The target is a bacterial phasin family protein.

Target sequence: MRRVQSEGERIVGRLRRDAQSLISRTRRDSVSDLLADALKFEQTIRKRAEKAIEELEERRARIMATFEEQAGRLVETVVKGLNLVTESEVRELRRRVAHLERRVDQIGGKAA

Starting binder: MSEEKIKLIKELERNIEQNEIQIDTLEMMIYIFKKSGNKDEELLKGIKALLKEVKESLKENKEALKEVLEE

This is the structural model for those sequences.
Amino acid sequence: MRRVQSEGERIVGRLRRDAQSLISRTRRDSVSDLLADALKFEQTIRKRAEKAIEELEERRARIMATFEEQAGRLVETVVKGLNLVTESEVRELRRRVAHLERRVDQIGGKAA
Amino acid sequence: MSEEKIKLIKELERNIEQNEIQIDTLEMMIYIFKKSGNKDEELLKGIKALLKEVKESLKENKEALKEVLEE
């Protein structure tokens, strides 16, 4: 089991709360110092959020790749050995796989 | 709401929708596997393991979305 996606989400939420706390504590400094601190902290939060999103995309890509392989193997064995599975059932499976592929394709290809 | 939070929310919603479709489709794959008389036990085991993985991913994505929306 993989917890990277859930851990990344918790890290991003924690970082956001930390950012709000830090900004509150630095308000009493000079305006120049406060602005510099806020910009640096914003860049740090953005970088960590981008990493968390990348990890979510990687997990989704791995799940989808495994799904496509297993669906393809199942359809192939059904076509070769079939009789009780109807053509409509095979067509529906292929439709669902194609639907999932369209929802993923704007992120790019499979992992590799 | 920041641009980074909006992007994360959209990714989580996309993952949830995809997970739900994947679960329905994996359950159909198990049905087809059994109906076809397929003997490839490693394939069935793989399909069931992926179904479990996707169900856990769905739960985690829903929990994360709830947390982000409550912030």

All structures and binding effects here are computed, not measured.

K35L/L50I is expected to weaken binding sharply, and the complex cannot be modelled reliably. Binder Lys35, on helix 1, normally forms a salt bridge with target Glu89 and a hydrogen bond to the Leu84 backbone, both impossible for leucine. Binder Leu50, on helix 2, rests against target Thr66 and Phe67, where isoleucine's branching might fit poorly. Either substitution could be responsible.

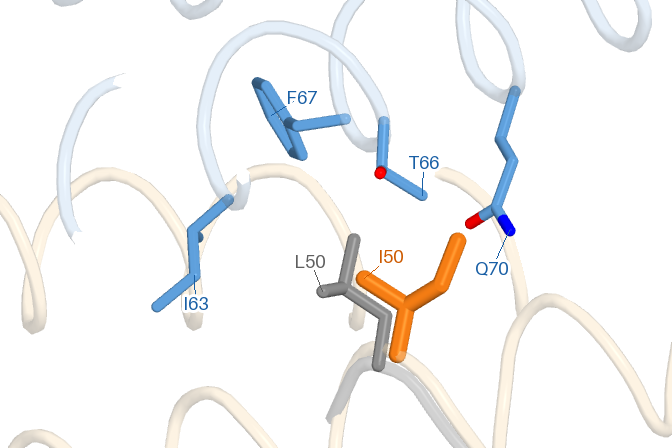
L50I laid onto the starting pose near target Thr66 and Phe67, with the old side chain gray, the new one orange and target residues blue. The close-ups each come from a single predicted structure, whose polar contacts are dashed; a bond that most other predictions lack is treated as absent in the text.

Benchmarked against the starting design, N15T ranks higher for predicted binding. On binder helix 1, Asn15 hydrogen-bonds to target Arg60. Threonine keeps that bond and also nestles against Arg60 and target Leu56, so its methyl group probably adds nonpolar contact without sacrificing the polar one. This variant becomes the template.

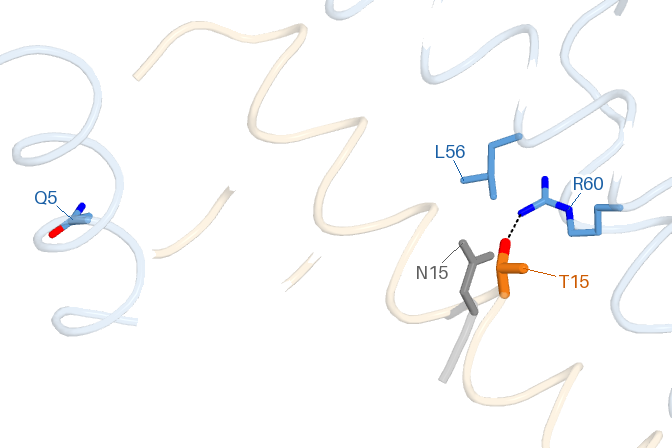
N15T with target Leu56 and Arg60.

Put simply, E70A should leave the binder sticking just as before. Position 70 is in the binder's tail, where neither glutamate nor alanine holds a steady contact with the target. The template stays.

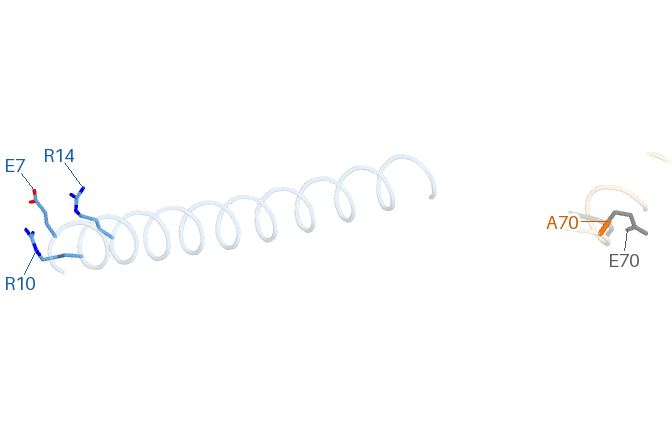
E70A with target Glu7, Arg10 and Arg14.

L50H/E71R is probably a much worse binder, with no dependable predicted pose. Binder Leu50 lies against target Thr66, Phe67 and Gln70, and a polar histidine ring may suit that patch badly. The binder's terminal Glu71 only grazes target Val12, which makes position 50 the likelier culprit, though the pair is not separated.

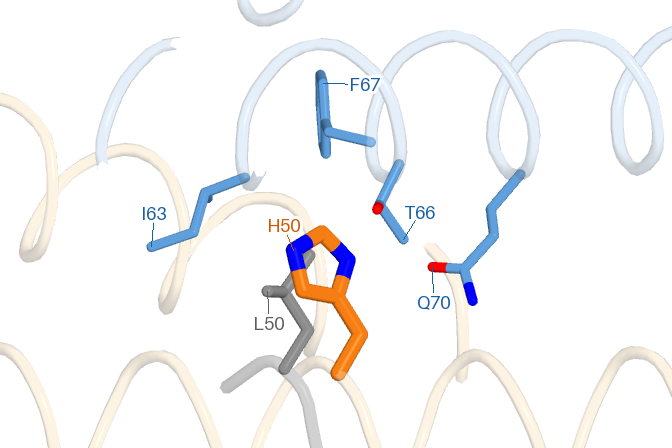
L50H with target Ile63, Thr66, Phe67 and Gln70.

E17R is expected to leave binding about as is. Glu17, on binder helix 1, forms a salt bridge with target Arg103, while arginine finds no steady partner. That ion pair apparently contributes little, as is common where water competes for the charges. The template keeps Glu17.

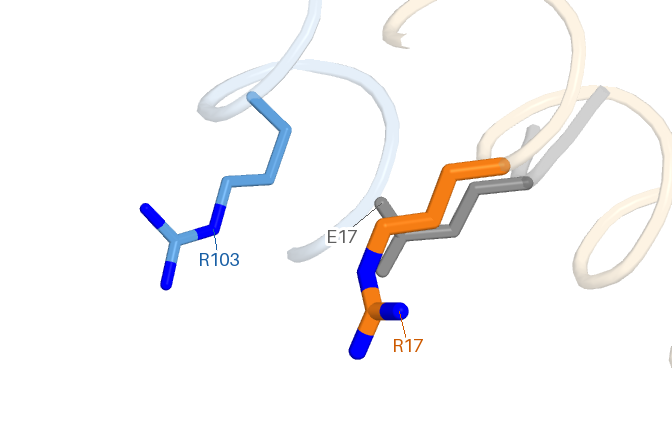
E17R with target Arg103.

Compared with the template, E11Y ranks about equally for predicted binding. Binder Glu11 pairs with target Arg60 but sits near the like-charged Glu57. Tyrosine hydrogen-bonds to both and touches target Leu56 and Ile107. However, the salt bridge goes, binder Leu12 and Thr15 lose Leu56, and Thr15 loses its bond to Arg60. Gains and losses seem to cancel, and Glu11 stays.

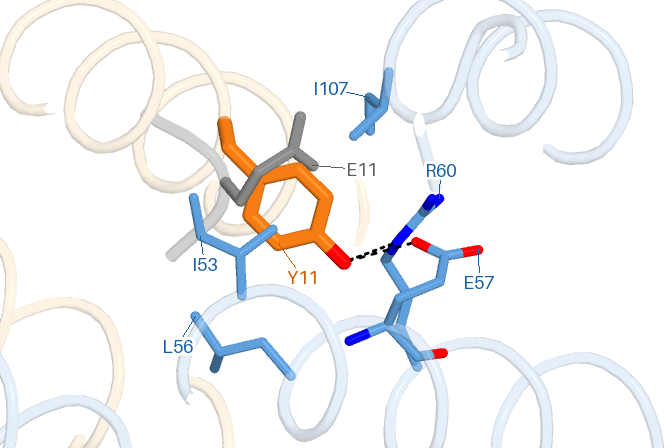
E11Y with target Leu56, Glu57, Arg60 and Ile107.

With E71F, the binder is predicted to hold on about as tightly as before. Phenylalanine settles against target Val12 and Leu15, where glutamate only brushed Val12. A chain end may be too mobile for that extra contact to pay off, and the substitution is not kept.

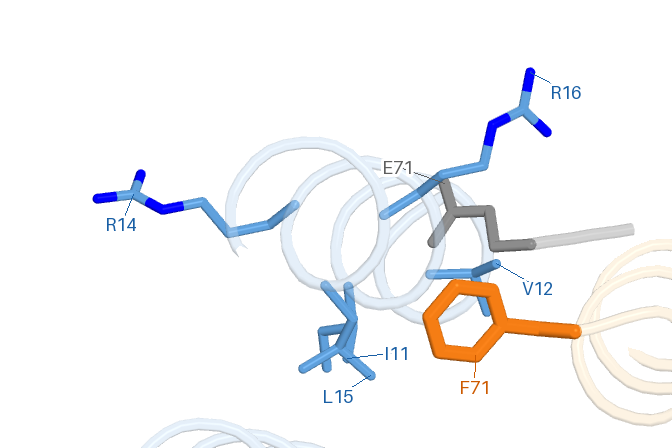
E71F with target Val12 and Leu15.

S36K is likely a far worse binder. Ser36, at the end of binder helix 1, lightly touches target Val78 and Val85. Lysine leans on Val85, while binder Lys35 loses that residue and binder Asn38 loses its packing against target Thr77. A long, charged side chain may crowd this largely nonpolar corner.

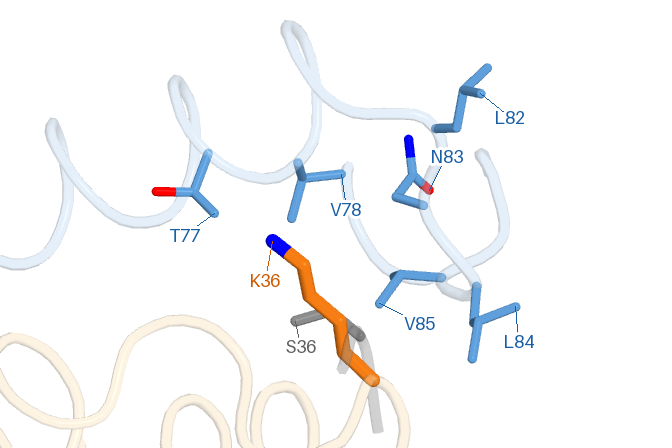
S36K with target Thr77, Val78 and Val85.

T25Y is expected to weaken binding severely, leaving no trustworthy pose. Thr25 sits in the middle of binder helix 1, against target Phe67 and Arg96. The simplest inference is that a tyrosine ring needs more room than this site offers.

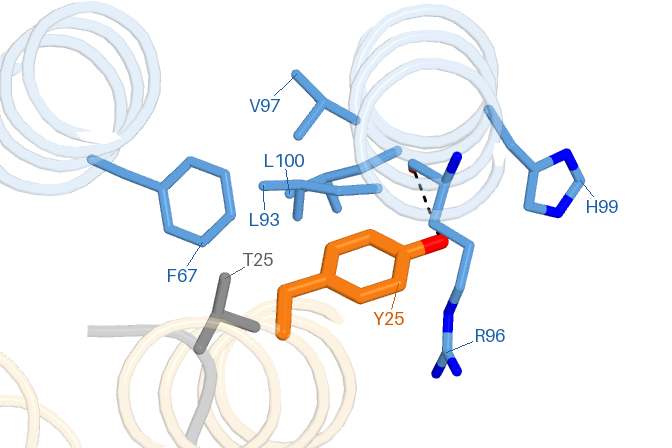
T25Y with target Phe67 and Arg96.

Set against the template, Q18I ranks higher for predicted binding. Gln18, on binder helix 1, touches target Leu100, whereas isoleucine lies against target Arg103 and Val104. A hydrophobic side chain plausibly suits valine and the aliphatic stem of arginine better than an amide does. Q18I joins N15T in the template.

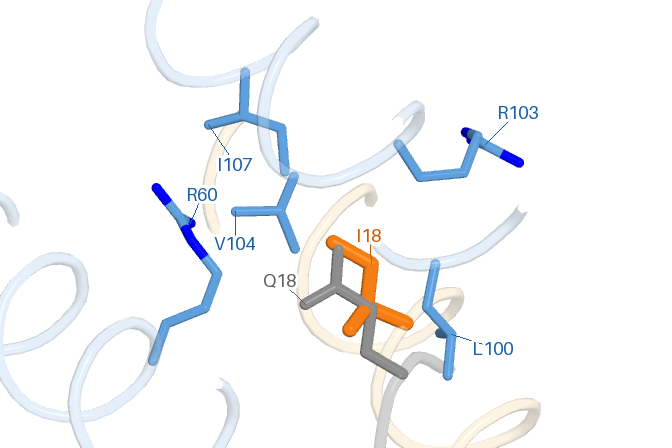
Q18I with target Leu100, Arg103, Val104 and Ile107.

In short, E53F should make the binder stick much less tightly. Glu53, on binder helix 2, only skims target Ile63, and phenylalanine makes fuller contact with it. The contacts do not explain the drop, but they show that more hydrophobic contact is no guarantee of a better prediction.

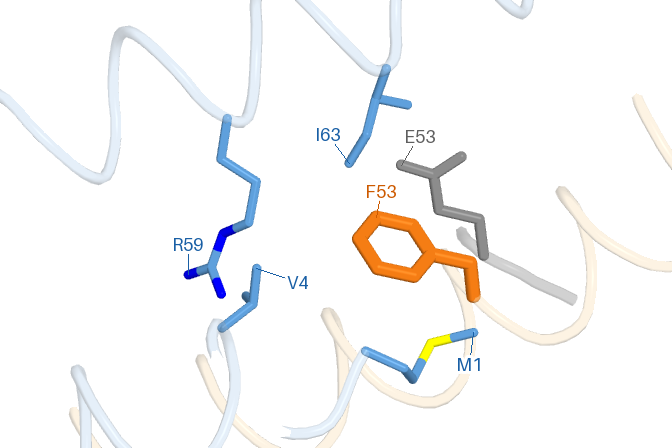
E53F with target Arg59 and Ile63.

R14E/I21M is probably a better binder. Both positions are on binder helix 1. Glu14 touches target Ile107 as Arg14 did, and its negative charge may be more welcome near target Arg60 and Arg103, although no new salt bridge appears. Met21 retains isoleucine's contact with target Leu100 and extends to His99. Neither substitution is tested alone, so the credit belongs to the pair, and both enter the template.

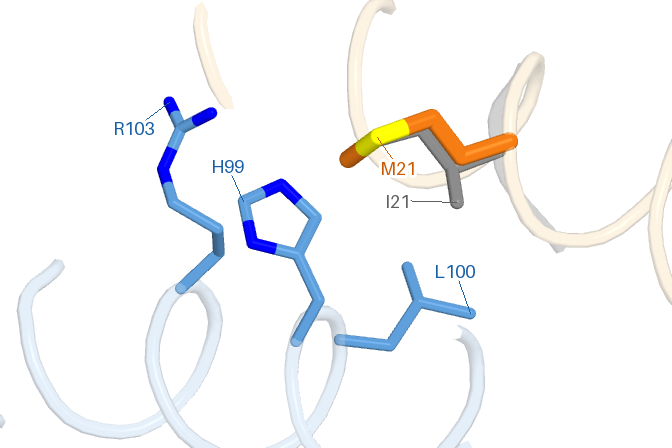
I21M with target His99, Leu100 and Arg103.

N61T/E67Y is expected to impair binding badly, and its placement on the target is uncertain. On binder helix 2, Asn61 has only a glancing contact with target Leu56, and Glu67 touches target Met1. These modest contacts give no clear reason for so large a loss.

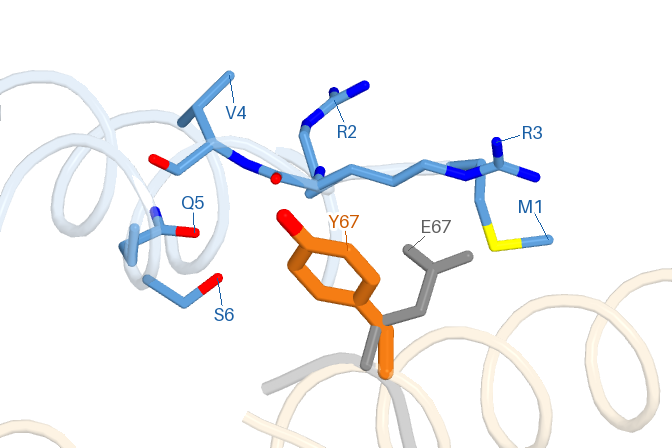
E67Y laid onto the template's pose near target Met1 through Ser6.

Next to the template, I32Q/S36F ranks far lower for predicted binding. Ile32, on binder helix 1, is surrounded by target Leu74, Val85, Glu89 and Leu93. Polar glutamine gives up Val85 and scarcely reaches the others. Binder Phe36 meets target Val85, where serine touched Asn83. Lost hydrophobic packing is a plausible cause, but so is bulk at 36, given S36K.

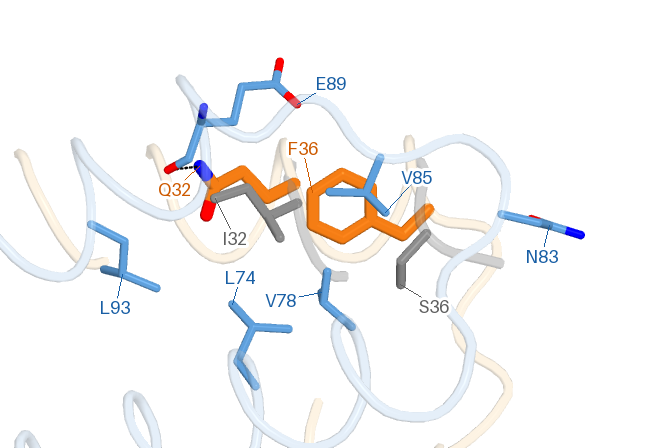
I32Q/S36F with target Leu74, Asn83, Val85, Glu89 and Leu93.

N61Q should leave the binder's grip essentially unchanged. The longer glutamine reaches from helix 2 to target Leu56 more fully than asparagine does, but this seems too small a gain to matter. The template keeps Asn61.

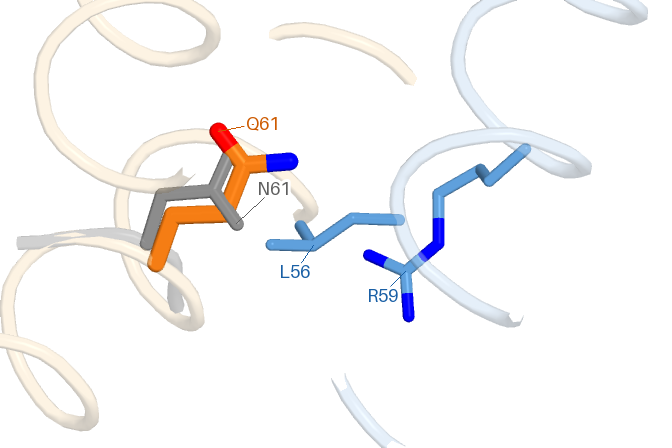
N61Q with target Leu56 and Arg59.

Q22Y/D24W is probably a much poorer binder, and modelling finds no convincing pose. On binder helix 1, Gln22 rests on target Leu100 and Asp24 is in faint contact with target Arg96. Large rings on either side of this stretch may hold the helix away from the target, though their separate effects are unknown.

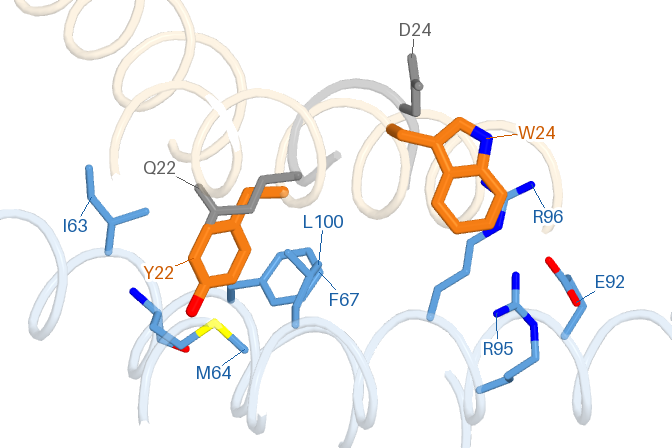
Q22Y/D24W laid onto the template's pose near target Phe67, Arg96 and Leu100.

F33L/E53Q is expected to weaken binding greatly. Locally little changes: binder Leu33 still touches target Leu74, and binder Gln53 still skims target Ile63. Nearby, however, binder Asp40 loses its salt bridge to target Arg73, and binder Leu43 and Gly46 lose their hold on target Gln70. The Phe33 ring may brace this turn between the helices. Equally, both replacements of Glu53 remove its charge and appear in poor variants, so that may matter too.

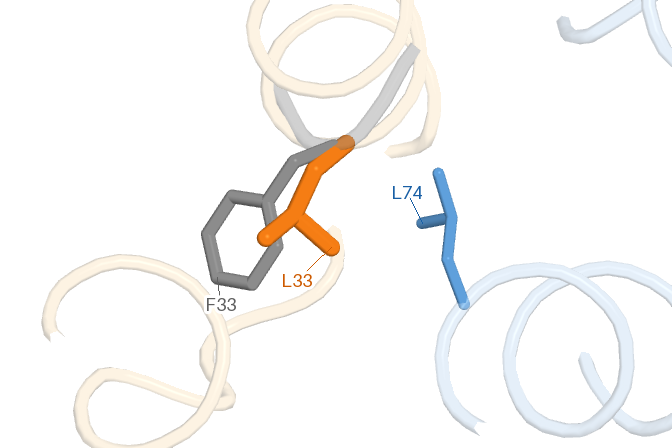
F33L with target Leu74.

Judged against the template, M29I/E71P ranks far lower for predicted binding and cannot be placed with confidence. Met29, on binder helix 1, reaches among target Gln70, Ala71, Leu74 and Leu93, which shorter, branched isoleucine may fail to do. Binder Glu71 has no steady target contact, so suspicion falls mainly on M29I, without proof.

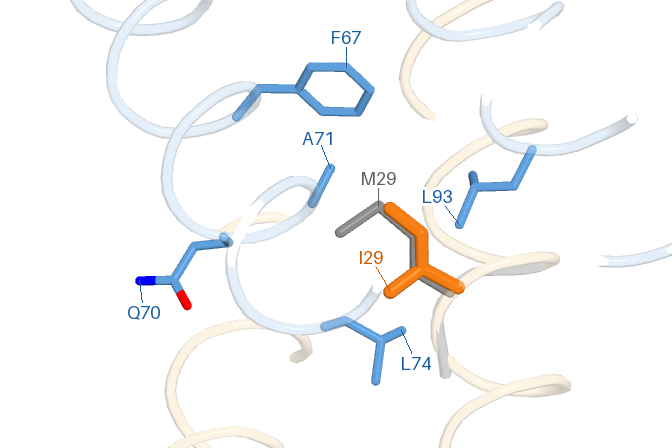
M29I with target Gln70, Ala71, Leu74 and Leu93.

Put simply, F33Y/L43V is predicted to make the binder stick far less tightly. Binder Tyr33 retains contact with target Leu74. Leu43, on binder helix 2, sits against target Gln70, Arg73 and Leu74, but the smaller valine only brushes Gln70 and Thr77. The pose shifts, breaking the salt bridge from binder Asp40 to Arg73 and the hydrogen bond from the binder's Gly46 backbone to Gln70. The shortened side chain, the added hydroxyl or both could be the cause.

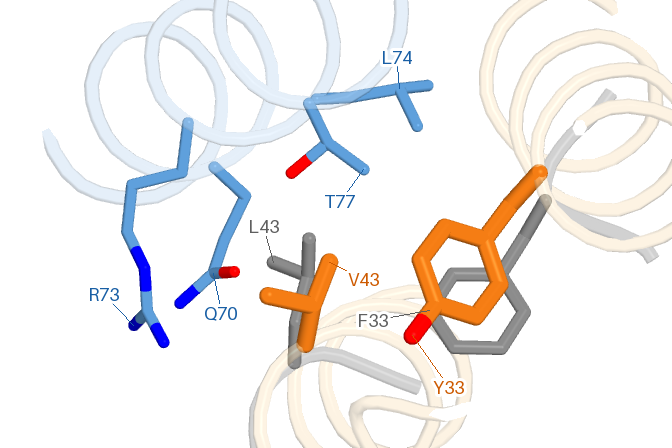
F33Y/L43V with target Gln70, Arg73, Leu74 and Thr77.

The best design overall carries R14E/N15T/Q18I/I21M. Its predicted binding is far better than that of the starting design, and its interface is modelled with confidence.

Final binder: MSEEKIKLIKELEETIEINEMQIDTLEMMIYIFKKSGNKDEELLKGIKALLKEVKESLKENKEALKEVLEE

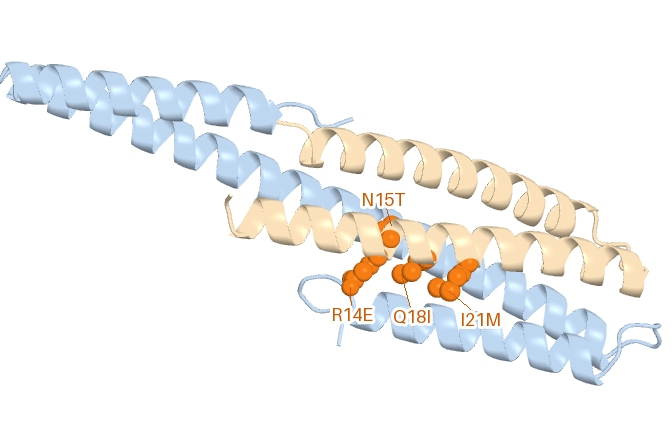
The whole final complex, with the target pale blue, the binder pale orange and side chains that differ from the start as orange spheres.

The predictions favor preserving the largely hydrophobic core around target Phe67, Leu74, Val85 and Leu93. On the binder, that means a compact Thr25, a long, flexible Met29, nonpolar Ile32 and Phe33, and leucines at 43 and 50. Around this core, binder Lys35 pairs with target Glu89, binder Asp40 pairs with target Arg73, and target Gln70 bonds to the binder backbone. Much of this evidence comes from paired substitutions, so it supports the region more firmly than any one residue.

The predicted gains come from binder positions 14 to 21, facing target Leu56, Arg60 and the stretch from His99 to Ile107. Here the models prefer threonine at 15, which both packs and hydrogen-bonds, hydrophobic isoleucine at 18, and glutamate at 14 together with methionine at 21. Binder positions 11 and 17 tolerate the replacements tried, and extra contact at 61 or 71 brings no clear benefit.

The substitutions to avoid, by these predictions, are an aromatic ring at binder position 25, a large side chain in place of Ser36, and phenylalanine in place of Glu53. Adding rings at both 22 and 24, changing 61 and 67 together, and making the core residues shorter or more polar also look risky.